Our target is a response regulator transcription factor from Micromonospora, possibly just one domain of it: EWEQVRQAHAELRGLLRRIDDPELRDRLDAVADRLVGAVNRPEGGATVPSTLSPRETDVLACVALGCTNADVADQLGLRPETVKSYLRSAMRKLGAHTRLEVVVAARRAGLLP

And here is the starting design, a minibinder of 63 residues: MSRERREDLEDAEKELKEAKKAFRRFKRRNANNPGAAEQIRLIGKVLKILERYYKLISRALSA

Modelled complex:
Amino acid sequence: EWEQVRQAHAELRGLLRRIDDPELRDRLDAVADRLVGAVNRPEGGATVPSTLSPRETDVLACVALGCTNADVADQLGLRPETVKSYLRSAMRKLGAHTRLEVVVAARRAGLLP
Amino acid sequence: MSRERREDLEDAEKELKEAKKAFRRFKRRNANNPGAAEQIRLIGKVLKILERYYKLISRALSA
């Protein structure tokens, strides 16, 4: 059941690359990321999650270098609103309330260099 | 189901709704553009696949 979703993800990413409209590609990619994240998340409940989606990791890496949301959007080919959503999700997952806190928490968890 | 999985699923639902809105806008922008027919079909296919997987995951996590 979960394997079907994981196996289809690579096919979906191939289809997503063929979408020319950046808003649609970005939004559909975000849906796929969220679904894969839900499937791959470890059972166990209350502990700090050890997994960010690939997009959340990419966003945090740019934020750690001092990028604004607009800078991240430009570098990753995303809309600024999508960057904001990924950042909010990463902050929620890591229990962080500020941009600095989320970068620090991600480094401590081994999710960033 | 963990809180984090539930939150990911809720985020996916929100993004899916926004993607559907964006697709309607795309179709309106290209209503007179026969060159967009392939893109419209491709986007619709991806949306249907994602809706199907959202429903499967939602049912599995609700059980």

The binder lays two helices against a largely helical site. The target offers a greasy patch that includes Leu12, Leu28, Val31 and Leu35, bordered by charged residues such as Arg18, Arg34 and Arg41. All the structures and outcomes you will see are predictions from a model, and none has been checked at the bench.

Each step makes a few swaps in the parent, the best design so far, and replaces it only by coming out ahead. Swapped positions always belong to the binder.

We begin with Glu4Gly + Tyr53Leu. Glu4 rests against target Arg41, and Tyr53 against target Val5, Ala8 and Leu12. The pair comes out ahead in the prediction and becomes the parent. Gly4 hardly reaches the arginine, while Leu53 keeps Val5 and Ala8. Leucine may fit that nonpolar surface more easily than a ring, though either swap could be responsible.

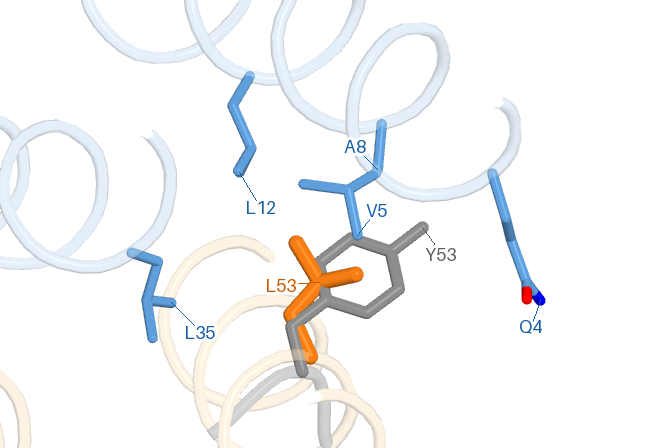
Tyr53Leu near target Val5, Ala8 and Leu12, with the old side chain gray, the new one orange and the target's residues blue. Throughout, dashed lines are the polar contacts of just the one model drawn; a bond that most other predictions lack is treated as absent in the text.

Now take Glu18Tyr + Ala19Tyr. Glu18 lies against target Arg27, and Ala19 just grazes target Leu24, Arg27 and Leu28. The prediction puts this behind. Tyr18 finds no steady partner, and Tyr19 presses on target Arg27, Leu28 and Val31. The binder shifts and its Asp8 loses contacts, so the rings may be too bulky.

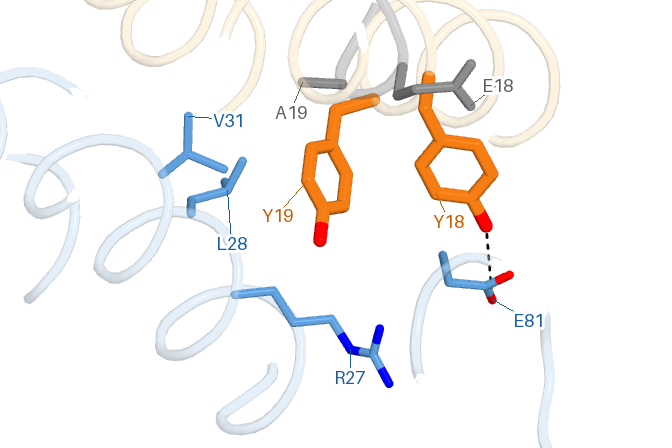
Ala19Tyr + Glu18Tyr near target Arg27, Leu28 and Val31.

Next is Ala22Trp + Leu50Lys + Tyr54Phe. Ala22 touches target Leu24, Leu50 sits among target Leu12, Leu28, Val31 and Ala32, and Tyr54 meets target Leu35. This comes out far behind. The model cannot place the binder reliably, so we have no contacts to read. Crowding by tryptophan or burial of lysine's charge are both plausible causes.

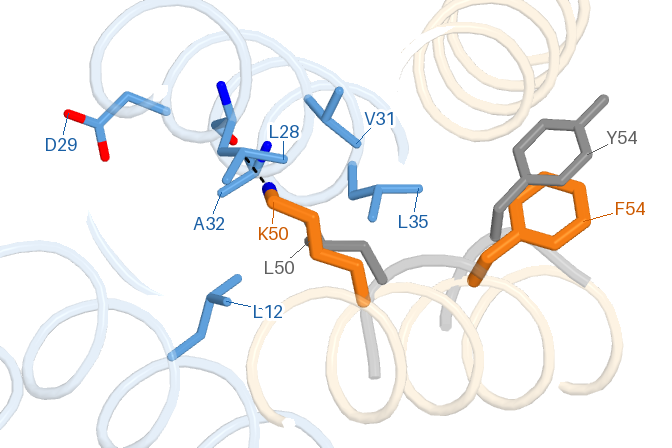
Leu50Lys + Tyr54Phe near target Leu12, Leu28, Val31 and Leu35.

In Glu7Arg + Phe26Leu + Arg29Met, Glu7 starts out brushing target Arg92 and Lys93, Phe26 covers target Asp21 and Leu24, and Arg29 forms a salt bridge with that aspartate. The result is about level, so the parent stays. Leu26 keeps Leu24, while Arg7 and Met29 touch nothing consistently. The lost bridge seems dispensable, unless new contacts elsewhere compensate.

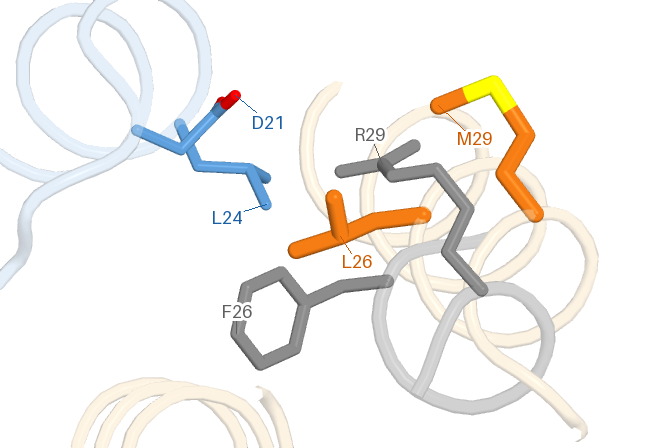
Phe26Leu + Arg29Met beside target Asp21 and Leu24.

Lys45Arg + Ile49Val changes residues that lean on target Leu15 and Leu12, respectively. Here the prediction hardly moves. Arg45 has no lasting contact, but Val49 still reaches Leu12, so a smaller branched side chain apparently suffices.

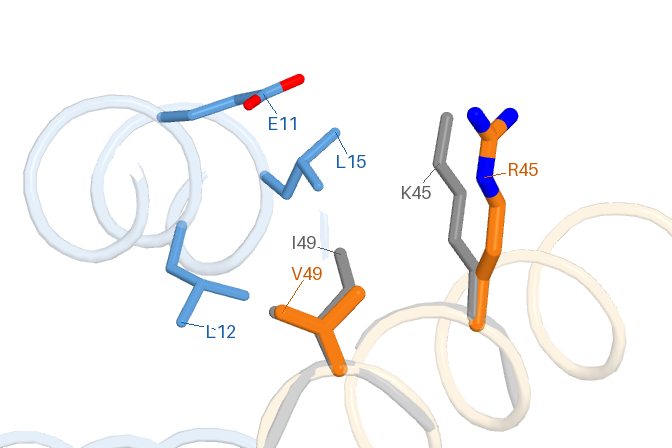
Ile49Val + Lys45Arg near target Glu11, Leu12 and Leu15.

With Glu18Gly + Lys21Arg, we replace a glutamate lying on target Arg27 and a lysine with no regular partner. The design ties with the parent. Gly18 only skims Arg27 and Arg21 stays free, suggesting that neither side chain contributes much.

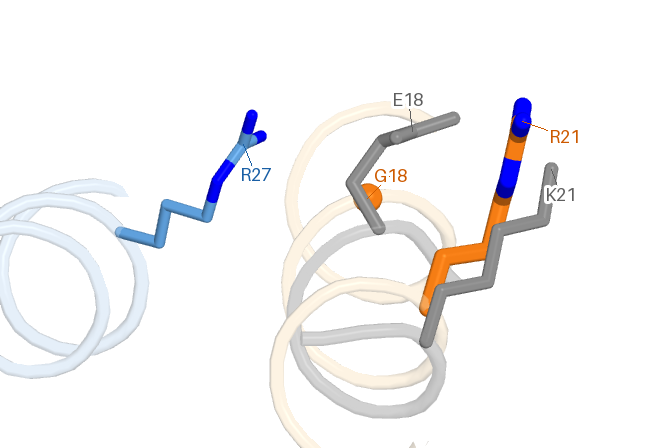
Glu18Gly + Lys21Arg near target Arg27.

Consider Ala19Val + Leu42Arg + Leu50Ala. Ala19 is barely in contact, Leu42 covers target Leu15, Arg18 and Ile19, and Leu50 sits in the greasy patch. This comes out roughly even. Val19 now packs against target Arg27 and Leu28, Arg42 hydrogen-bonds to the backbone of target Arg18, and Ala50 keeps only target Leu12. Gains and losses may be cancelling.

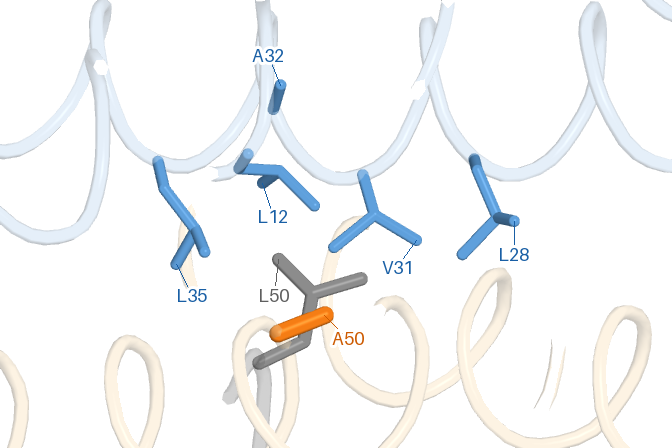
Leu50Ala among target Leu12, Leu28, Val31 and Ala32.

Then comes Glu18Gly + Ala19Ile + Ala60Lys. Glu18 touches target Arg27, Ala19 grazes the surface beside it, and Ala60 has no steady contact in this parent. The trio comes out ahead and is carried forward. Ile19 settles against target Arg27 and Leu28, and Lys60 lies along target Glu1 and Trp2. Glu18Gly made little difference in its earlier pairing, so the likelier explanation is the new packing where the alanines fell short.

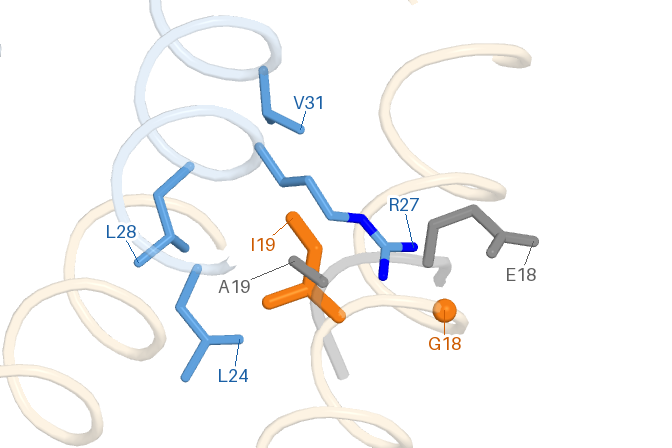
Ala19Ile + Glu18Gly near target Leu24, Arg27 and Leu28.

Val46Ala + Leu50Glu takes us to the middle of the site. Val46 contacts target Leu12, Leu15, Ile19 and Leu28, while Leu50 contacts target Leu12, Leu28, Val31 and Ala32. In the prediction this comes out ahead, giving us a new parent. Ala46 touches only lightly. Glu50 still packs against Leu12, Leu28 and Val31, and adds a hydrogen bond to the backbone of Ala32. Burying an acid is usually costly; perhaps that bond offsets the cost while alanine makes room, but we cannot separate the two swaps.

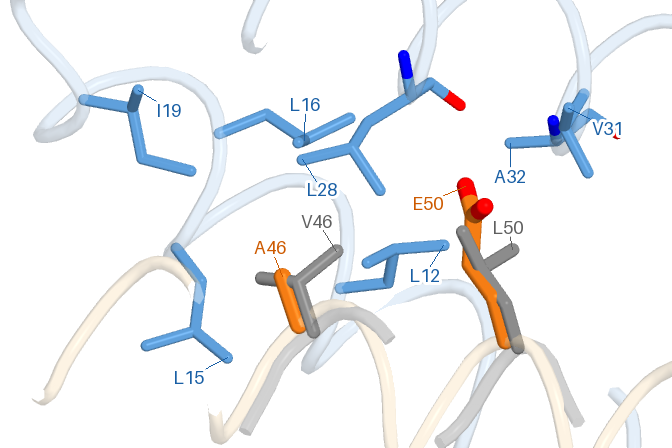
Leu50Glu + Val46Ala among target Leu12, Leu15, Leu28, Val31 and Ala32.

Glu50Val + Leu56Tyr replaces that same glutamate, along with a leucine resting on target Gln4 and Val5. It falls behind the parent. Val50 loses target Leu28 and the backbone bond, while Tyr56 adds target Trp2 and a hydrogen bond to the backbone of target Glu1. Gains at the edge may not repay losses at the center.

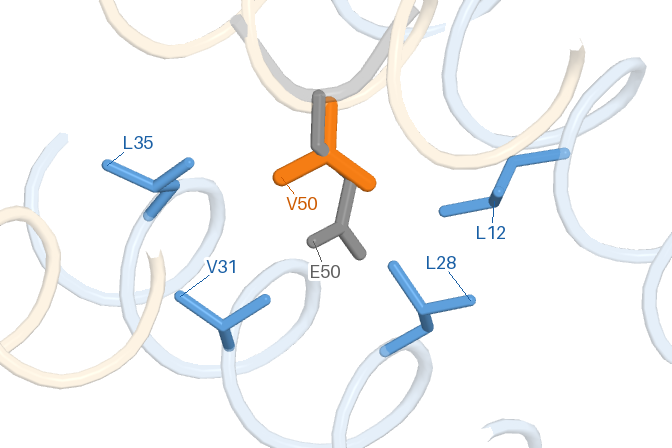
Glu50Val near target Leu12, Leu28 and Val31, with the old binder overlaid on the new pose.

We turn to Asp8Ala + Ile57Phe + Lys60Val. Asp8 forms salt bridges with target Arg34 and Arg41, Ile57 contacts target Val5, Leu35 and Val39, and Lys60 lies on target Glu1 and Trp2. The prediction leaves this far behind. Ala8 cannot make the bridges, Phe57 extends to target Trp2 and Val36, and Val60 keeps lysine's partners. The lost charge pairing is a natural suspect, though the larger ring could also strain the fit.

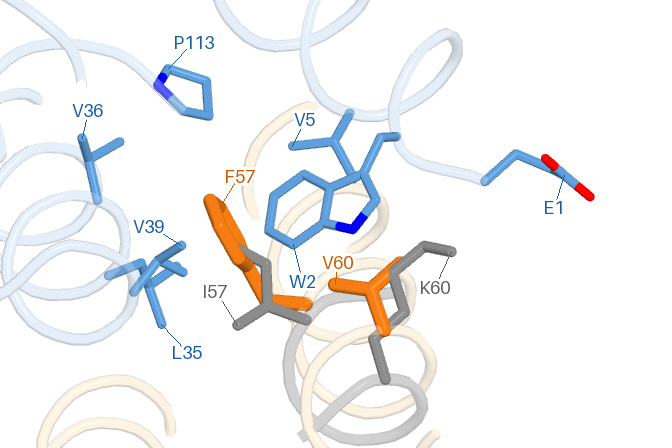
Ile57Phe + Lys60Val near target Glu1, Trp2, Val5, Leu35 and Val39.

For Glu38Asp + Ile43Leu, note that Glu38 pairs with target Arg18 and Ile43 sits on target Ile19 and Leu24. This comes out neither ahead nor behind. Leu43 keeps both neighbors, and the shorter Asp38 loses the salt bridge, which appears to matter little here.

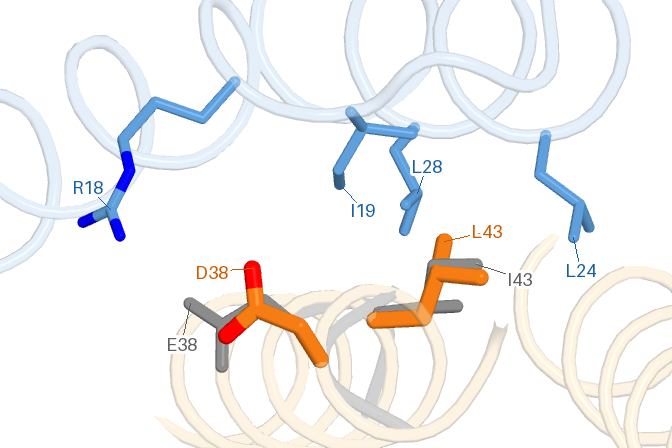
Ile43Leu + Glu38Asp near target Arg18, Ile19 and Leu24.

Now try Asp11His + Gly18Gln + Ile49Val. Asp11 has a salt bridge to target Arg34, Gly18 skims target Arg27, and Ile49 meets target Ala8, Glu11 and Leu12. This design comes out behind. Gln18 and Val49 preserve the old contacts, but His11 trades the bridge for a hydrogen bond, and binder Glu50 loses its backbone bond. Since Val49 was tolerated earlier, suspicion falls mainly on the missing charge.

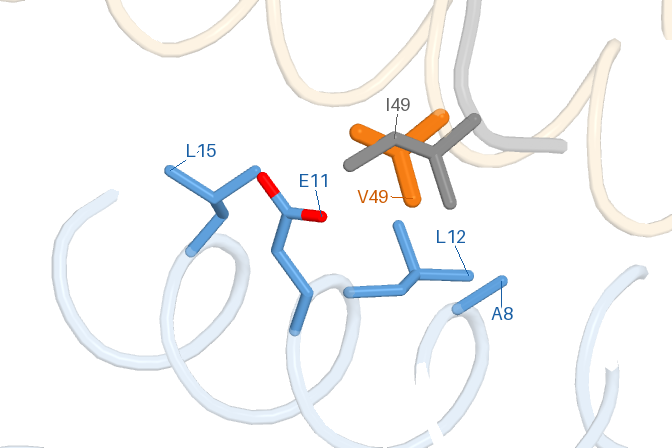
Ile49Val beside target Ala8, Glu11 and Leu12.

In Arg5Gln + Ile19Ala, the arginine lies on target Ala38 and hydrogen-bonds to its backbone, while the isoleucine packs against target Arg27 and Leu28. The prediction places the pair behind. Gln5 keeps the hydrogen bond, but Ala19 barely reaches its neighbors. Binder Asp8 also lets go of target Arg34, and binder Glu50 loses its backbone bond. Thinner packing at position 19 probably contributes.

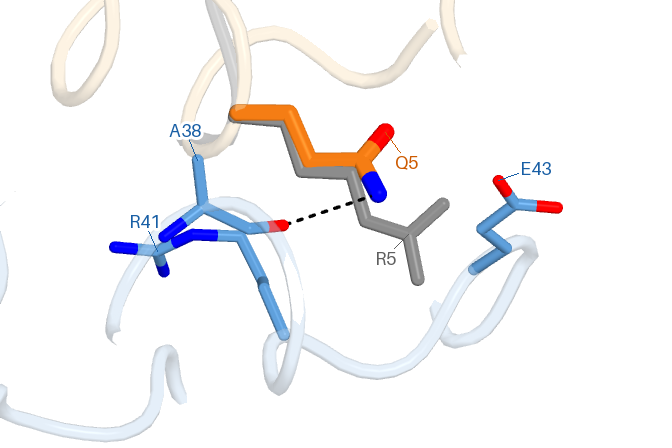
Arg5Gln near target Ala38, Arg41 and Glu43, with the old binder overlaid on the new pose.

Next we have Phe26His + Leu47Pro + Lys60Glu. Phe26 covers target Asp21 and Leu24, Leu47 brushes target Leu28, and Lys60 rests on target Glu1 and Trp2. It comes out behind. His26 retains Leu24, Pro47 contacts Leu28, and Glu60 keeps its partners and bonds to the backbone of Glu1, while binder Glu50 loses its bond. Proline may distort the helix, and an acid beside target Glu1 may be unwelcome.

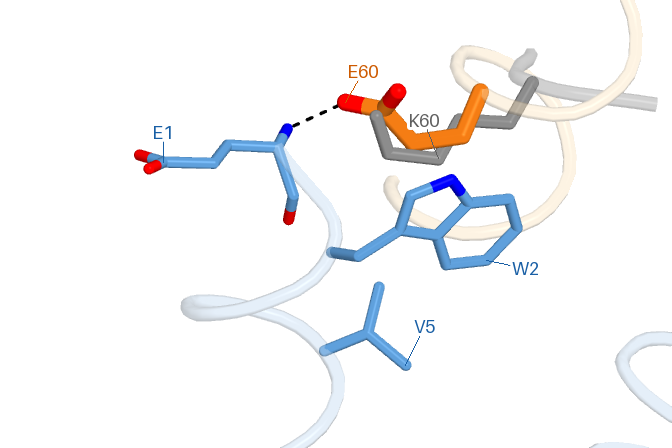
Lys60Glu near target Glu1, Trp2 and Val5.

Asp8Glu + Glu15Tyr changes the aspartate bridging target Arg34 and Arg41, and a glutamate resting on target Val31. The design comes out far behind in the prediction. Glu8 pairs only with Arg41, Tyr15 lies on Arg34 instead of Val31, and binder Glu50 again loses its backbone bond. Position 8 keeps its charge, so its length may matter, or the tyrosine may be getting in the way.

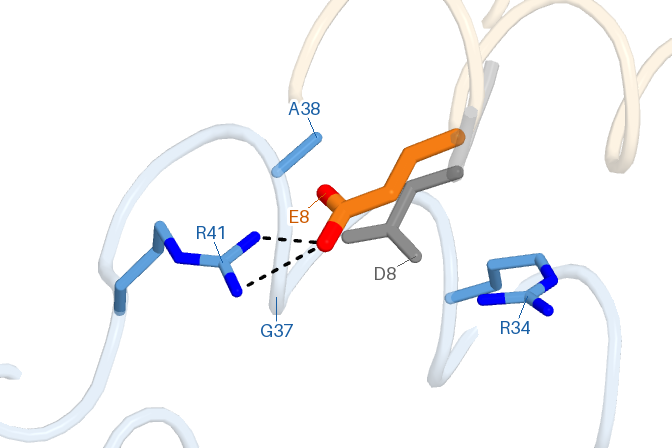
Asp8Glu near target Arg34, Ala38 and Arg41.

The best design overall therefore carries Glu4Gly + Glu18Gly + Ala19Ile + Val46Ala + Leu50Glu + Tyr53Leu + Ala60Lys. It comes out far ahead of the start, with a confidently predicted interface: MSRGRREDLEDAEKELKGIKKAFRRFKRRNANNPGAAEQIRLIGKALKIEERLYKLISRKLSA

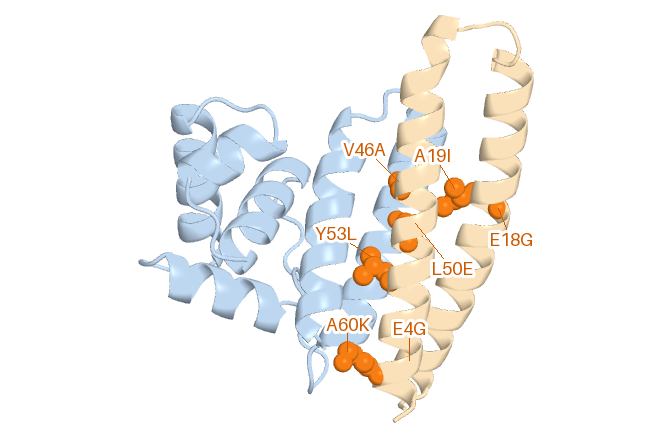
The whole final complex, with the target pale blue, the binder pale orange and the side chains that differ from the start as orange spheres.

So what does this target want? With the caution that no swap was tried alone, the predictions favor acids facing target Arg34 and Arg41: aspartate at binder positions 8 and 11. They favor a medium, branched side chain at 19, against target Arg27 and Leu28. In the center they favor a small residue at 46 paired with glutamate at 50, which packs into the greasy patch and reaches the backbone of target Ala32. Aliphatic side chains at 43, 49, 53 and 57 cover the surrounding nonpolar surface, and lysine at 60 meets target Glu1 and Trp2. The binder's outer salt bridges, from positions 29 and 38, look optional.

The predictions argue against altering Asp8, removing the charge at 11, putting lysine or valine at 50, or placing proline within the second helix. Be wary of large rings, too: every step that put one in place of a nonaromatic residue came out behind, even when the ring touched more of the target.